# Substitutions in a minibinder against a DUF6883 domain-containing protein

The starting design is a 93-residue minibinder that rests its second and fourth helices against a DUF6883 domain-containing protein from the Terrabacteria group. All structures and binding effects here are computed, and none has been tested experimentally.

Target sequence: MIGRLPNAERAVIEPRKLRDYALNLDHSSGGYKAVFFGQMGFRRDEWQQLEQAIRAQHLIHPAKPGKPSAHGTKYTITAPLQGPSGAPRQVTTVWIVRFESDVPELVTIEPAPRKKG

Starting binder sequence: QPPPDSRAGYEARRARIAEIARAPKETEEERLAAINEIYMLLMHLVLFRPRNRNAMSFEELMRDLEEIEEDVKDLPEVLENIEELKRFTRANQ

Structure prediction before any mutation:
Amino acid sequence: MIGRLPNAERAVIEPRKLRDYALNLDHSSGGYKAVFFGQMGFRRDEWQQLEQAIRAQHLIHPAKPGKPSAHGTKYTITAPLQGPSGAPRQVTTVWIVRFESDVPELVTIEPAPRKKG
Amino acid sequence: QPPPDSRAGYEARRARIAEIARAPKETEEERLAAINEIYMLLMHLVLFRPRNRNAMSFEELMRDLEEIEEDVKDLPEVLENIEELKRFTRANQ
Repeated sequence: MIGRLPNAERAVIEPRKLRDYALNLDHSSGGYKAVFFGQMGFRRDEWQQLEQAIRAQHLIHPAKPGKPSAHGTKYTITAPLQGPSGAPRQVTTVWIVRFESDVPELVTIEPAPRKKG
Repeated sequence: QPPPDSRAGYEARRARIAEIARAPKETEEERLAAINEIYMLLMHLVLFRPRNRNAMSFEELMRDLEEIEEDVKDLPEVLENIEELKRFTRANQ
């Protein structure tokens, strides 16, 4: 049985990962993420709504651990996320728990493919 | 390869959506793959709407999205997504 993200209640989500990347239409490589989260009703000027949705809805799901690396252990969660509007969408979040720390830090967030019902 | 924000790039994505919509889907896996590919194409269509020389208006994009709805009318998941994209596009006009 795969457990939840370790210390999930203490997870660190740097605001720039949401405001300046995932919700930024003008980001050079990540603009499509802003369309994806935007169609769900998330807004850049209210990026805290996306943070709250991740904490309340996403972190309660199983986190698949990767192999330990020189920097720590990564964890991947793929699960539905309900935005302020529209249907729930599959989302992947990636987290790192570094050797010198016991709390996960958000590495990235991205769309995931729709799964069979 | 045309630039993603060019009319040629836009039309290539539009044509690809129609092509995927037409293709036979014999299994649920094929149907899901088509839906997921169309989702990505639609996101890029909206993101890279031409805004430079030969710019595409908001009204042109909305008209094209409505025409795509006809191409994908047997894919309710895509129809739902197009409505969400239209709402997003209006809000970011």

On helix 2, Glu28, Glu29, Leu32, Asn36 and Tyr39 line the target's basic loop, Pro113 to Lys116, while Met40, Met43 and Leu47 cover a helical patch formed by target Gly31, Tyr32, Val35 and Phe36. On helix 4, Glu77 meets target Arg114, Asn81 and Leu85 meet target Gln39, and Glu84 pairs with target Arg89. Phe88 lies against target Leu25, Val35 and Gly38. Throughout, residues belong to the binder unless marked as the target's.

## Round 1: Glu29Ile/Tyr39Leu

Glu29Ile/Tyr39Leu is predicted to bind far more loosely than the running best, here the starting design. It removes Glu29's salt bridge to target Lys116 and Tyr39's contact with target Arg114. The variant cannot be placed reliably on the target, and neither substitution can be blamed alone.

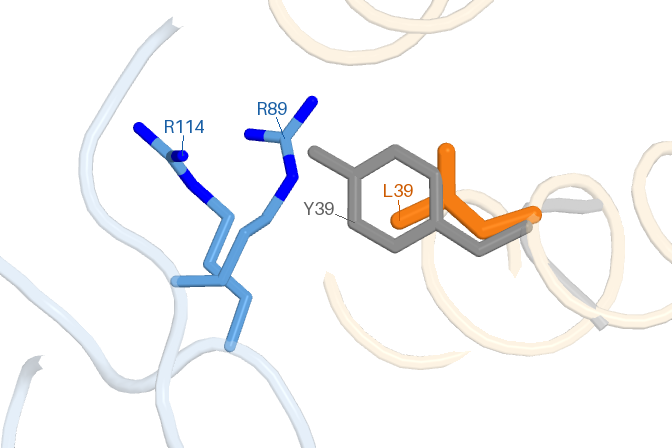
Tyr39Leu overlaid on the earlier pose near target Arg89 and Arg114, with the old side chain gray, the new one orange and target residues blue. These views use one predicted model apiece and draw its polar contacts as dashes; some don't hold up in repeat predictions, and the text doesn't count them.

## Round 2: Glu77Asp/Phe88Ile

Owing to Glu77Asp/Phe88Ile, the modelled complex weakens greatly. Both helix 4 side chains shrink, which may cost Glu77's reach to target Arg114 and Phe88's cover of target Leu25, Val35 and Gly38. The new pose is too uncertain to confirm this.

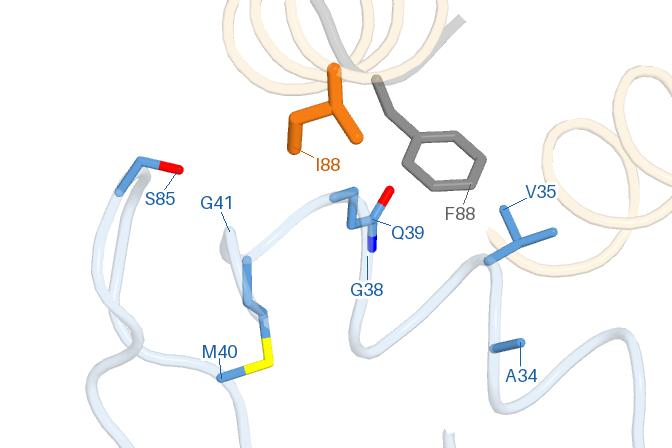
Phe88Ile overlaid on the earlier pose near target Val35, Gly38 and Gln39.

## Round 3: Leu32Arg/Asn36Arg

In the Leu32Arg/Asn36Arg variant, predicted recognition of the target is far poorer than in the running best. Leu32 normally lies along target Arg114, Lys115 and Lys116, and Asn36 hydrogen-bonds to that loop's backbone. No dependable pose emerges, but the basic loop plausibly repels the added arginines.

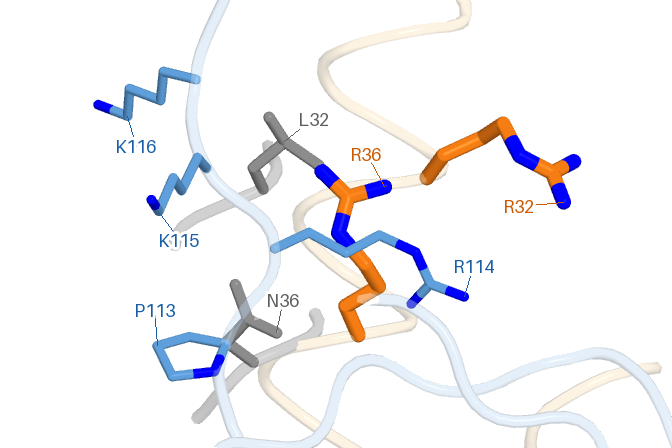
Leu32Arg and Asn36Arg beside target Pro113, Arg114, Lys115 and Lys116.

## Round 4: Leu47Ala

If Leu47Ala were made, binding would be expected to improve greatly. Alanine keeps leucine's contacts with target Gly31 and Tyr32 but leaves target Val35. His44 now reaches target Tyr32, and Phe48 reaches target Ser29 and Gly31, although Glu84 loses target Gly86 and Ala87. The smaller side chain probably lets helix 2 settle closer. This variant becomes the running best.

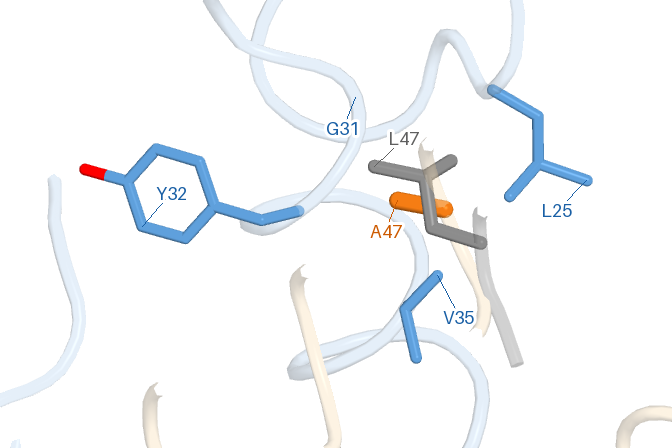
Leu47Ala with target Leu25, Gly31, Tyr32 and Val35.

## Round 5: Tyr39Trp/Glu84His

Consider Tyr39Trp/Glu84His, which leaves predicted binding about the same. Tyr39 has no steady partner in the running best, whereas tryptophan meets target Phe36 and Gln39. Histidine gives up Glu84's salt bridge to target Arg89 and only grazes the surface. Gain and loss may cancel, and neither substitution is kept.

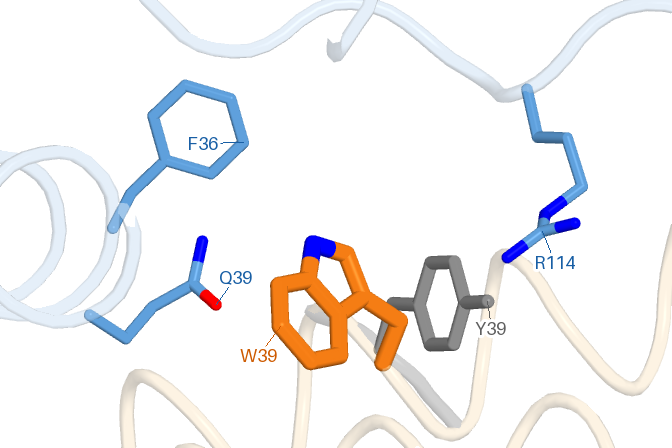
Tyr39Trp with target Phe36, Gln39 and Arg114.

## Round 6: His44Gln

For His44Gln, we'd expect binding on par with the running best's. Glutamine rests against target Tyr32 as histidine does, suggesting that this contact needs no ring. Elsewhere, Tyr39 gains a hydrogen bond to target Arg89 and Val46 loses target Val35. His44 stays.

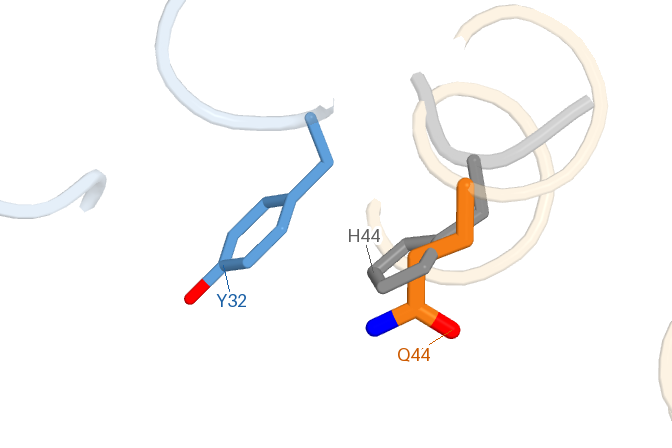
His44Gln beside target Tyr32.

## Round 7: Arg22Ala/Glu84Ser

Arg22Ala/Glu84Ser is predicted to bind more tightly than the running best. Position 22, on helix 1, has no lasting target contact before or after. Position 84 trades its salt bridge with target Arg89 for a hydrogen bond to target Gln39, which Phe88 stops touching. A short polar group may fit better here, but the two effects are not separated. Both substitutions carry forward.

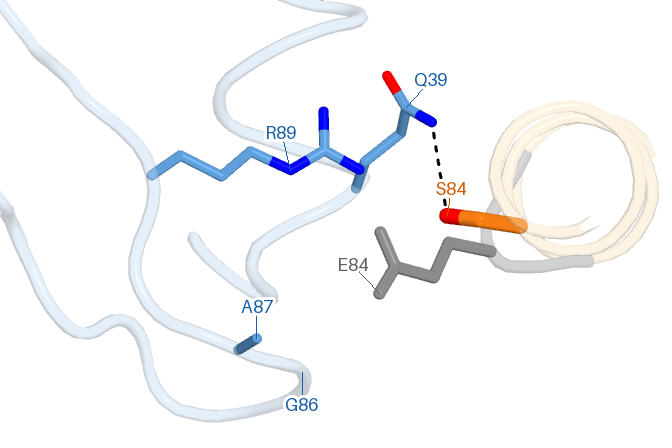
Glu84Ser with target Gln39, Gly86, Ala87 and Arg89.

## Round 8: Glu29Ala

With Glu29Ala, the modelled complex holds about as well as before. The salt bridge to target Lys116 disappears, so it seems to contribute little, perhaps because water competes for charges at the interface edge. Glu29 stays.

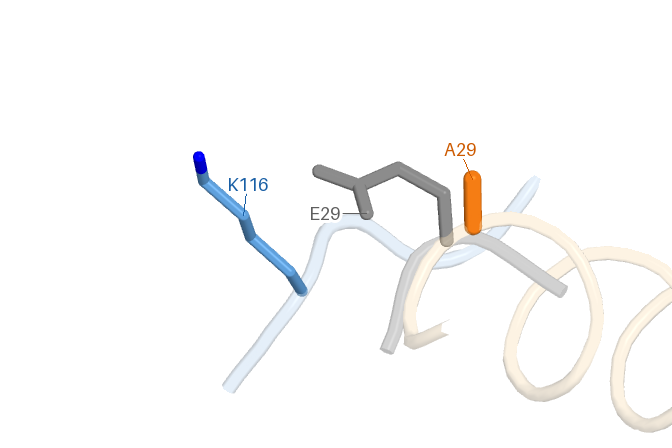
Glu29Ala beside target Lys116.

## Round 9: Asn36Glu/Phe48Asp

In the Asn36Glu/Phe48Asp variant, computed recognition is far poorer than in the running best. Glutamate preserves Asn36's contacts, including the hydrogen bond to the backbone of target Arg114. Aspartate loses Phe48's hold on target Ser28, Ser29, Gly31 and Tyr32, while Leu32 and Glu77 slip off target Arg114. Lost aromatic packing, a disturbed fit along the basic loop, or both could be responsible.

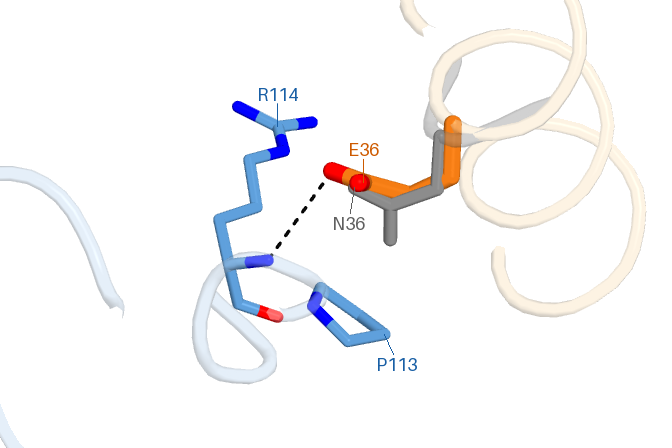
Asn36Glu with target Pro113 and Arg114.

## Round 10: His44Leu/Glu77Gly

If His44Leu/Glu77Gly were made, binding would be expected to suffer. Leucine maintains the contact with target Tyr32, but glycine all but loses Glu77's contact with target Arg114, and Phe48 leaves target Gly31. Glycine may also loosen helix 4, though a cost from leucine cannot be excluded.

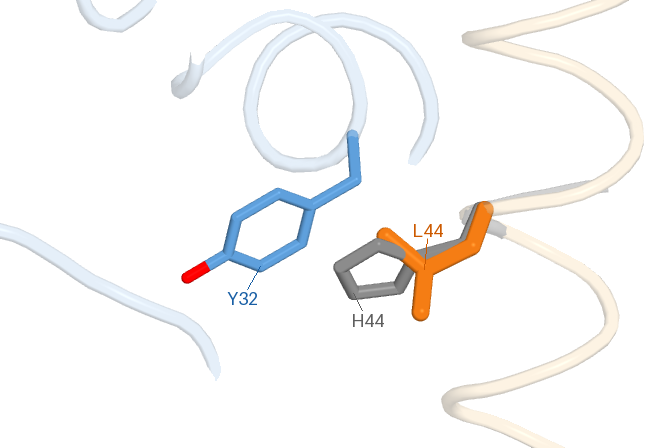
His44Leu beside target Tyr32.

## Round 11: Asn36Val

Consider Asn36Val, which sharply worsens predicted binding. Valine still touches target Pro113, but its side chain cannot hydrogen-bond to the backbone of target Arg114. Tyr39 also loses that arginine, and Leu32 loses target Lys115. This single substitution suggests that Asn36 holds the loop in place for its neighbors.

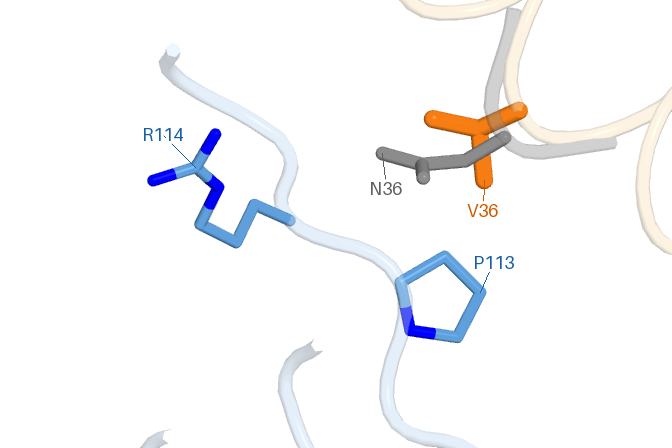
Asn36Val with target Pro113 and Arg114.

## Round 12: Leu32Ile/Arg51Lys

For Leu32Ile/Arg51Lys, we'd expect binding comparable to the running best's. Leu32 spans target Arg114 to Lys116, whereas isoleucine merely brushes the arginine. Lysine drops Arg51's salt bridge to target Asp26. The contacts do not explain why these losses are tolerated, and neither substitution is kept.

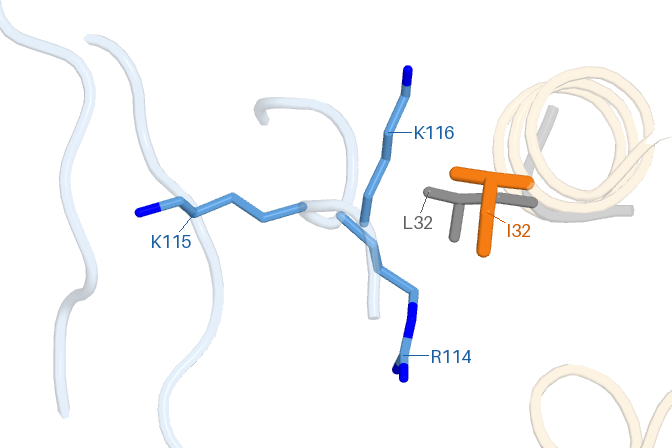
Leu32Ile with target Arg114, Lys115 and Lys116.

## Round 13: Tyr39Ser/Glu77Trp

Tyr39Ser/Glu77Trp is predicted to be on par with the running best. Serine loses tyrosine's hydrogen bond and packing with target Arg114, while tryptophan takes over Glu77's contact with that residue. Arg51's salt bridge to target Asp26 also goes. Either tyrosine adds little or tryptophan compensates, and the running best is unchanged.

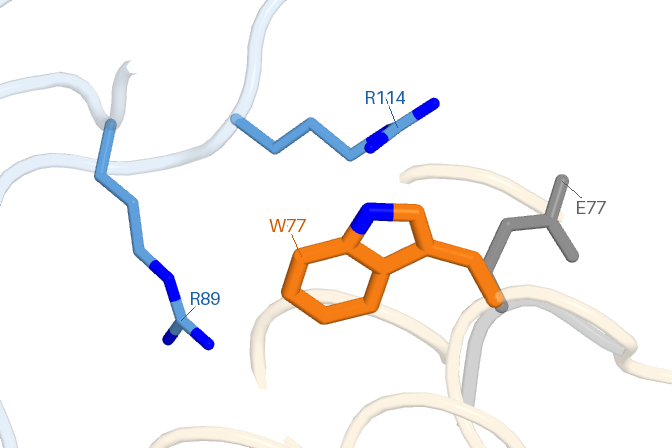
Glu77Trp with target Arg89 and Arg114.

## Round 14: Tyr39Glu

Owing to Tyr39Glu, the modelled complex strengthens. A salt bridge to target Arg114 replaces tyrosine's hydrogen bond and packing, and the negative charge plausibly suits the basic loop. Farther along helix 2, Pro50 gains target Leu25 and Arg51 hydrogen-bonds to the backbone of target Asp26. Leu32, Met43 and Phe48 lose target Lys115, Val35 and Ser28, respectively. This variant becomes the running best.

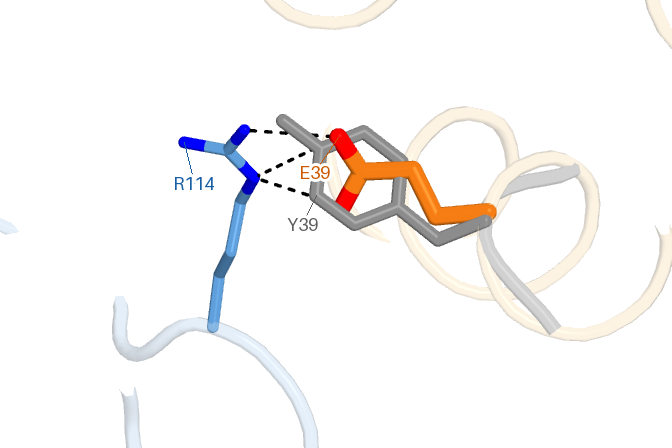
Tyr39Glu beside target Arg114.

## Round 15: Leu85Gly

In the Leu85Gly variant, predicted recognition is poorer than in the running best. Leucine sits against target Gln39, which glycine scarcely reaches. Pro50 and Arg51 lose their new contacts, although Glu39 gains a salt bridge to target Arg89 and Leu32 and Met43 recover their lost ones. Missing bulk and a more flexible helix 4 are plausible causes.

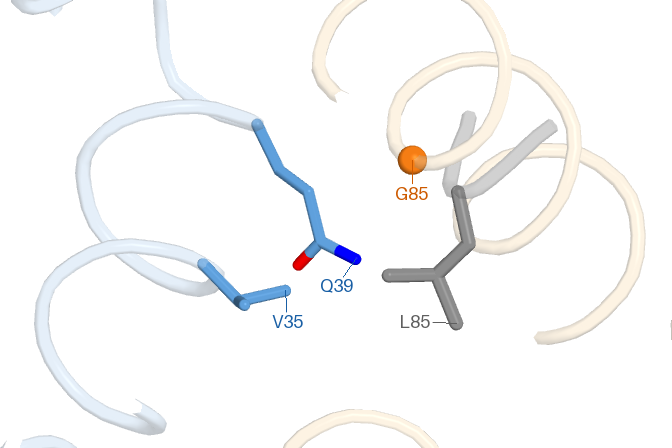
Leu85Gly with target Val35 and Gln39.

## Round 16: Arg51Lys/Phe88Ile

If Arg51Lys/Phe88Ile were made, binding would be expected to change little. Lysine stays against target Asp26 without the backbone hydrogen bond. Isoleucine keeps target Gly38 and exchanges target Leu25 and Val35 for target Gln39, while Met43 regains that valine. Neither is kept, but Phe88Ile, also part of round 2, appears tolerable in this setting.

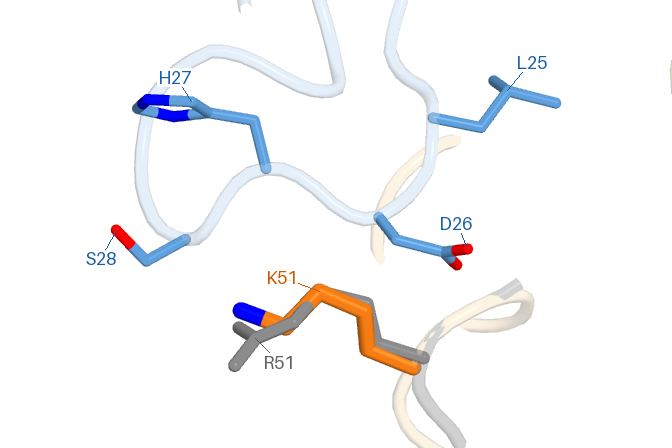
Arg51Lys with target Leu25, Asp26, His27 and Ser28.

## Round 17: Val46Met

Consider Val46Met, which leaves computed binding about level. Either side chain meets target Val35, so the extra length seems to add little. Glu39 gains a salt bridge to target Arg89, while Ser84 loses its hydrogen bond to target Gln39 and Phe88 leaves target Val35. Val46 stays.

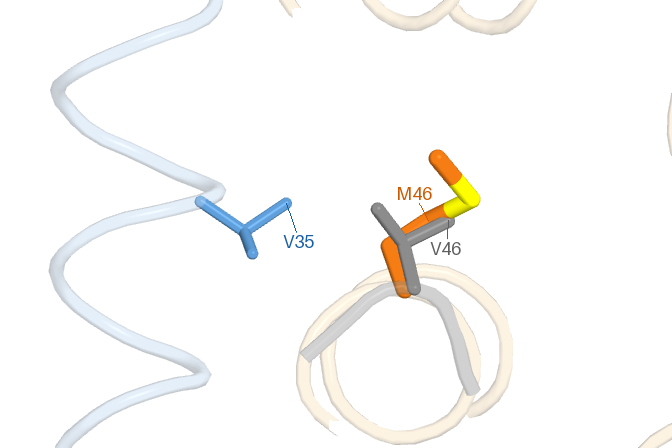
Val46Met beside target Val35.

## Round 18: His44Gln

For His44Gln on the current background, we'd expect binding to match the running best's. Glutamine again preserves the contact with target Tyr32, and Met43 regains target Val35. As in round 6, the two polar side chains seem interchangeable, and His44 stays.

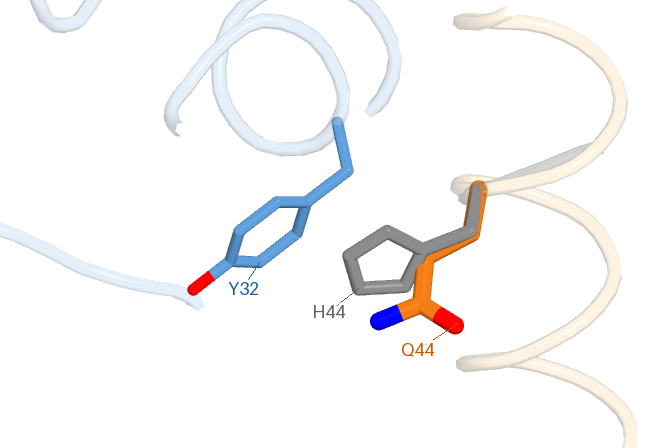
His44Gln beside target Tyr32.

## What the predictions favor

The overall best design comes from round 14 and carries Arg22Ala/Tyr39Glu/Leu47Ala/Glu84Ser. Its interface is confidently modelled, and it is predicted to bind far better than the start.

Final binder sequence: QPPPDSRAGYEARRARIAEIAAAPKETEEERLAAINEIEMLLMHLVAFRPRNRNAMSFEELMRDLEEIEEDVKDLPEVLENIESLKRFTRANQ

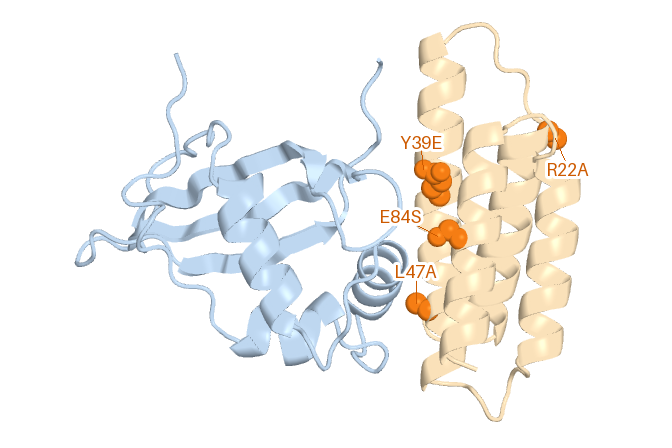
The final complex, with the target pale blue, the binder pale orange and side chains that differ from the start as orange spheres.

Against target Gly31 and Tyr32, the predictions favor a small side chain at position 47, with Met40, Met43 and Val46 supplying hydrophobic cover along the same target helix. Position 44 accepts histidine or glutamine. At the basic loop, they favor Asn36 bonding to the backbone of target Arg114 and glutamate at position 39 pairing with its charge. Around target Gln39, the preferred design combines Leu85's bulk with hydrogen bonds from Asn81 and Ser84, although serine is assessed only alongside Arg22Ala. Positions 29 and 51 appear more forgiving.

The predictions argue most directly against leucine's bulk at 47, valine at 36 and glycine at 85. Paired substitutions also caution against arginines facing the basic loop, aspartate in place of Phe48 and glycine at 77.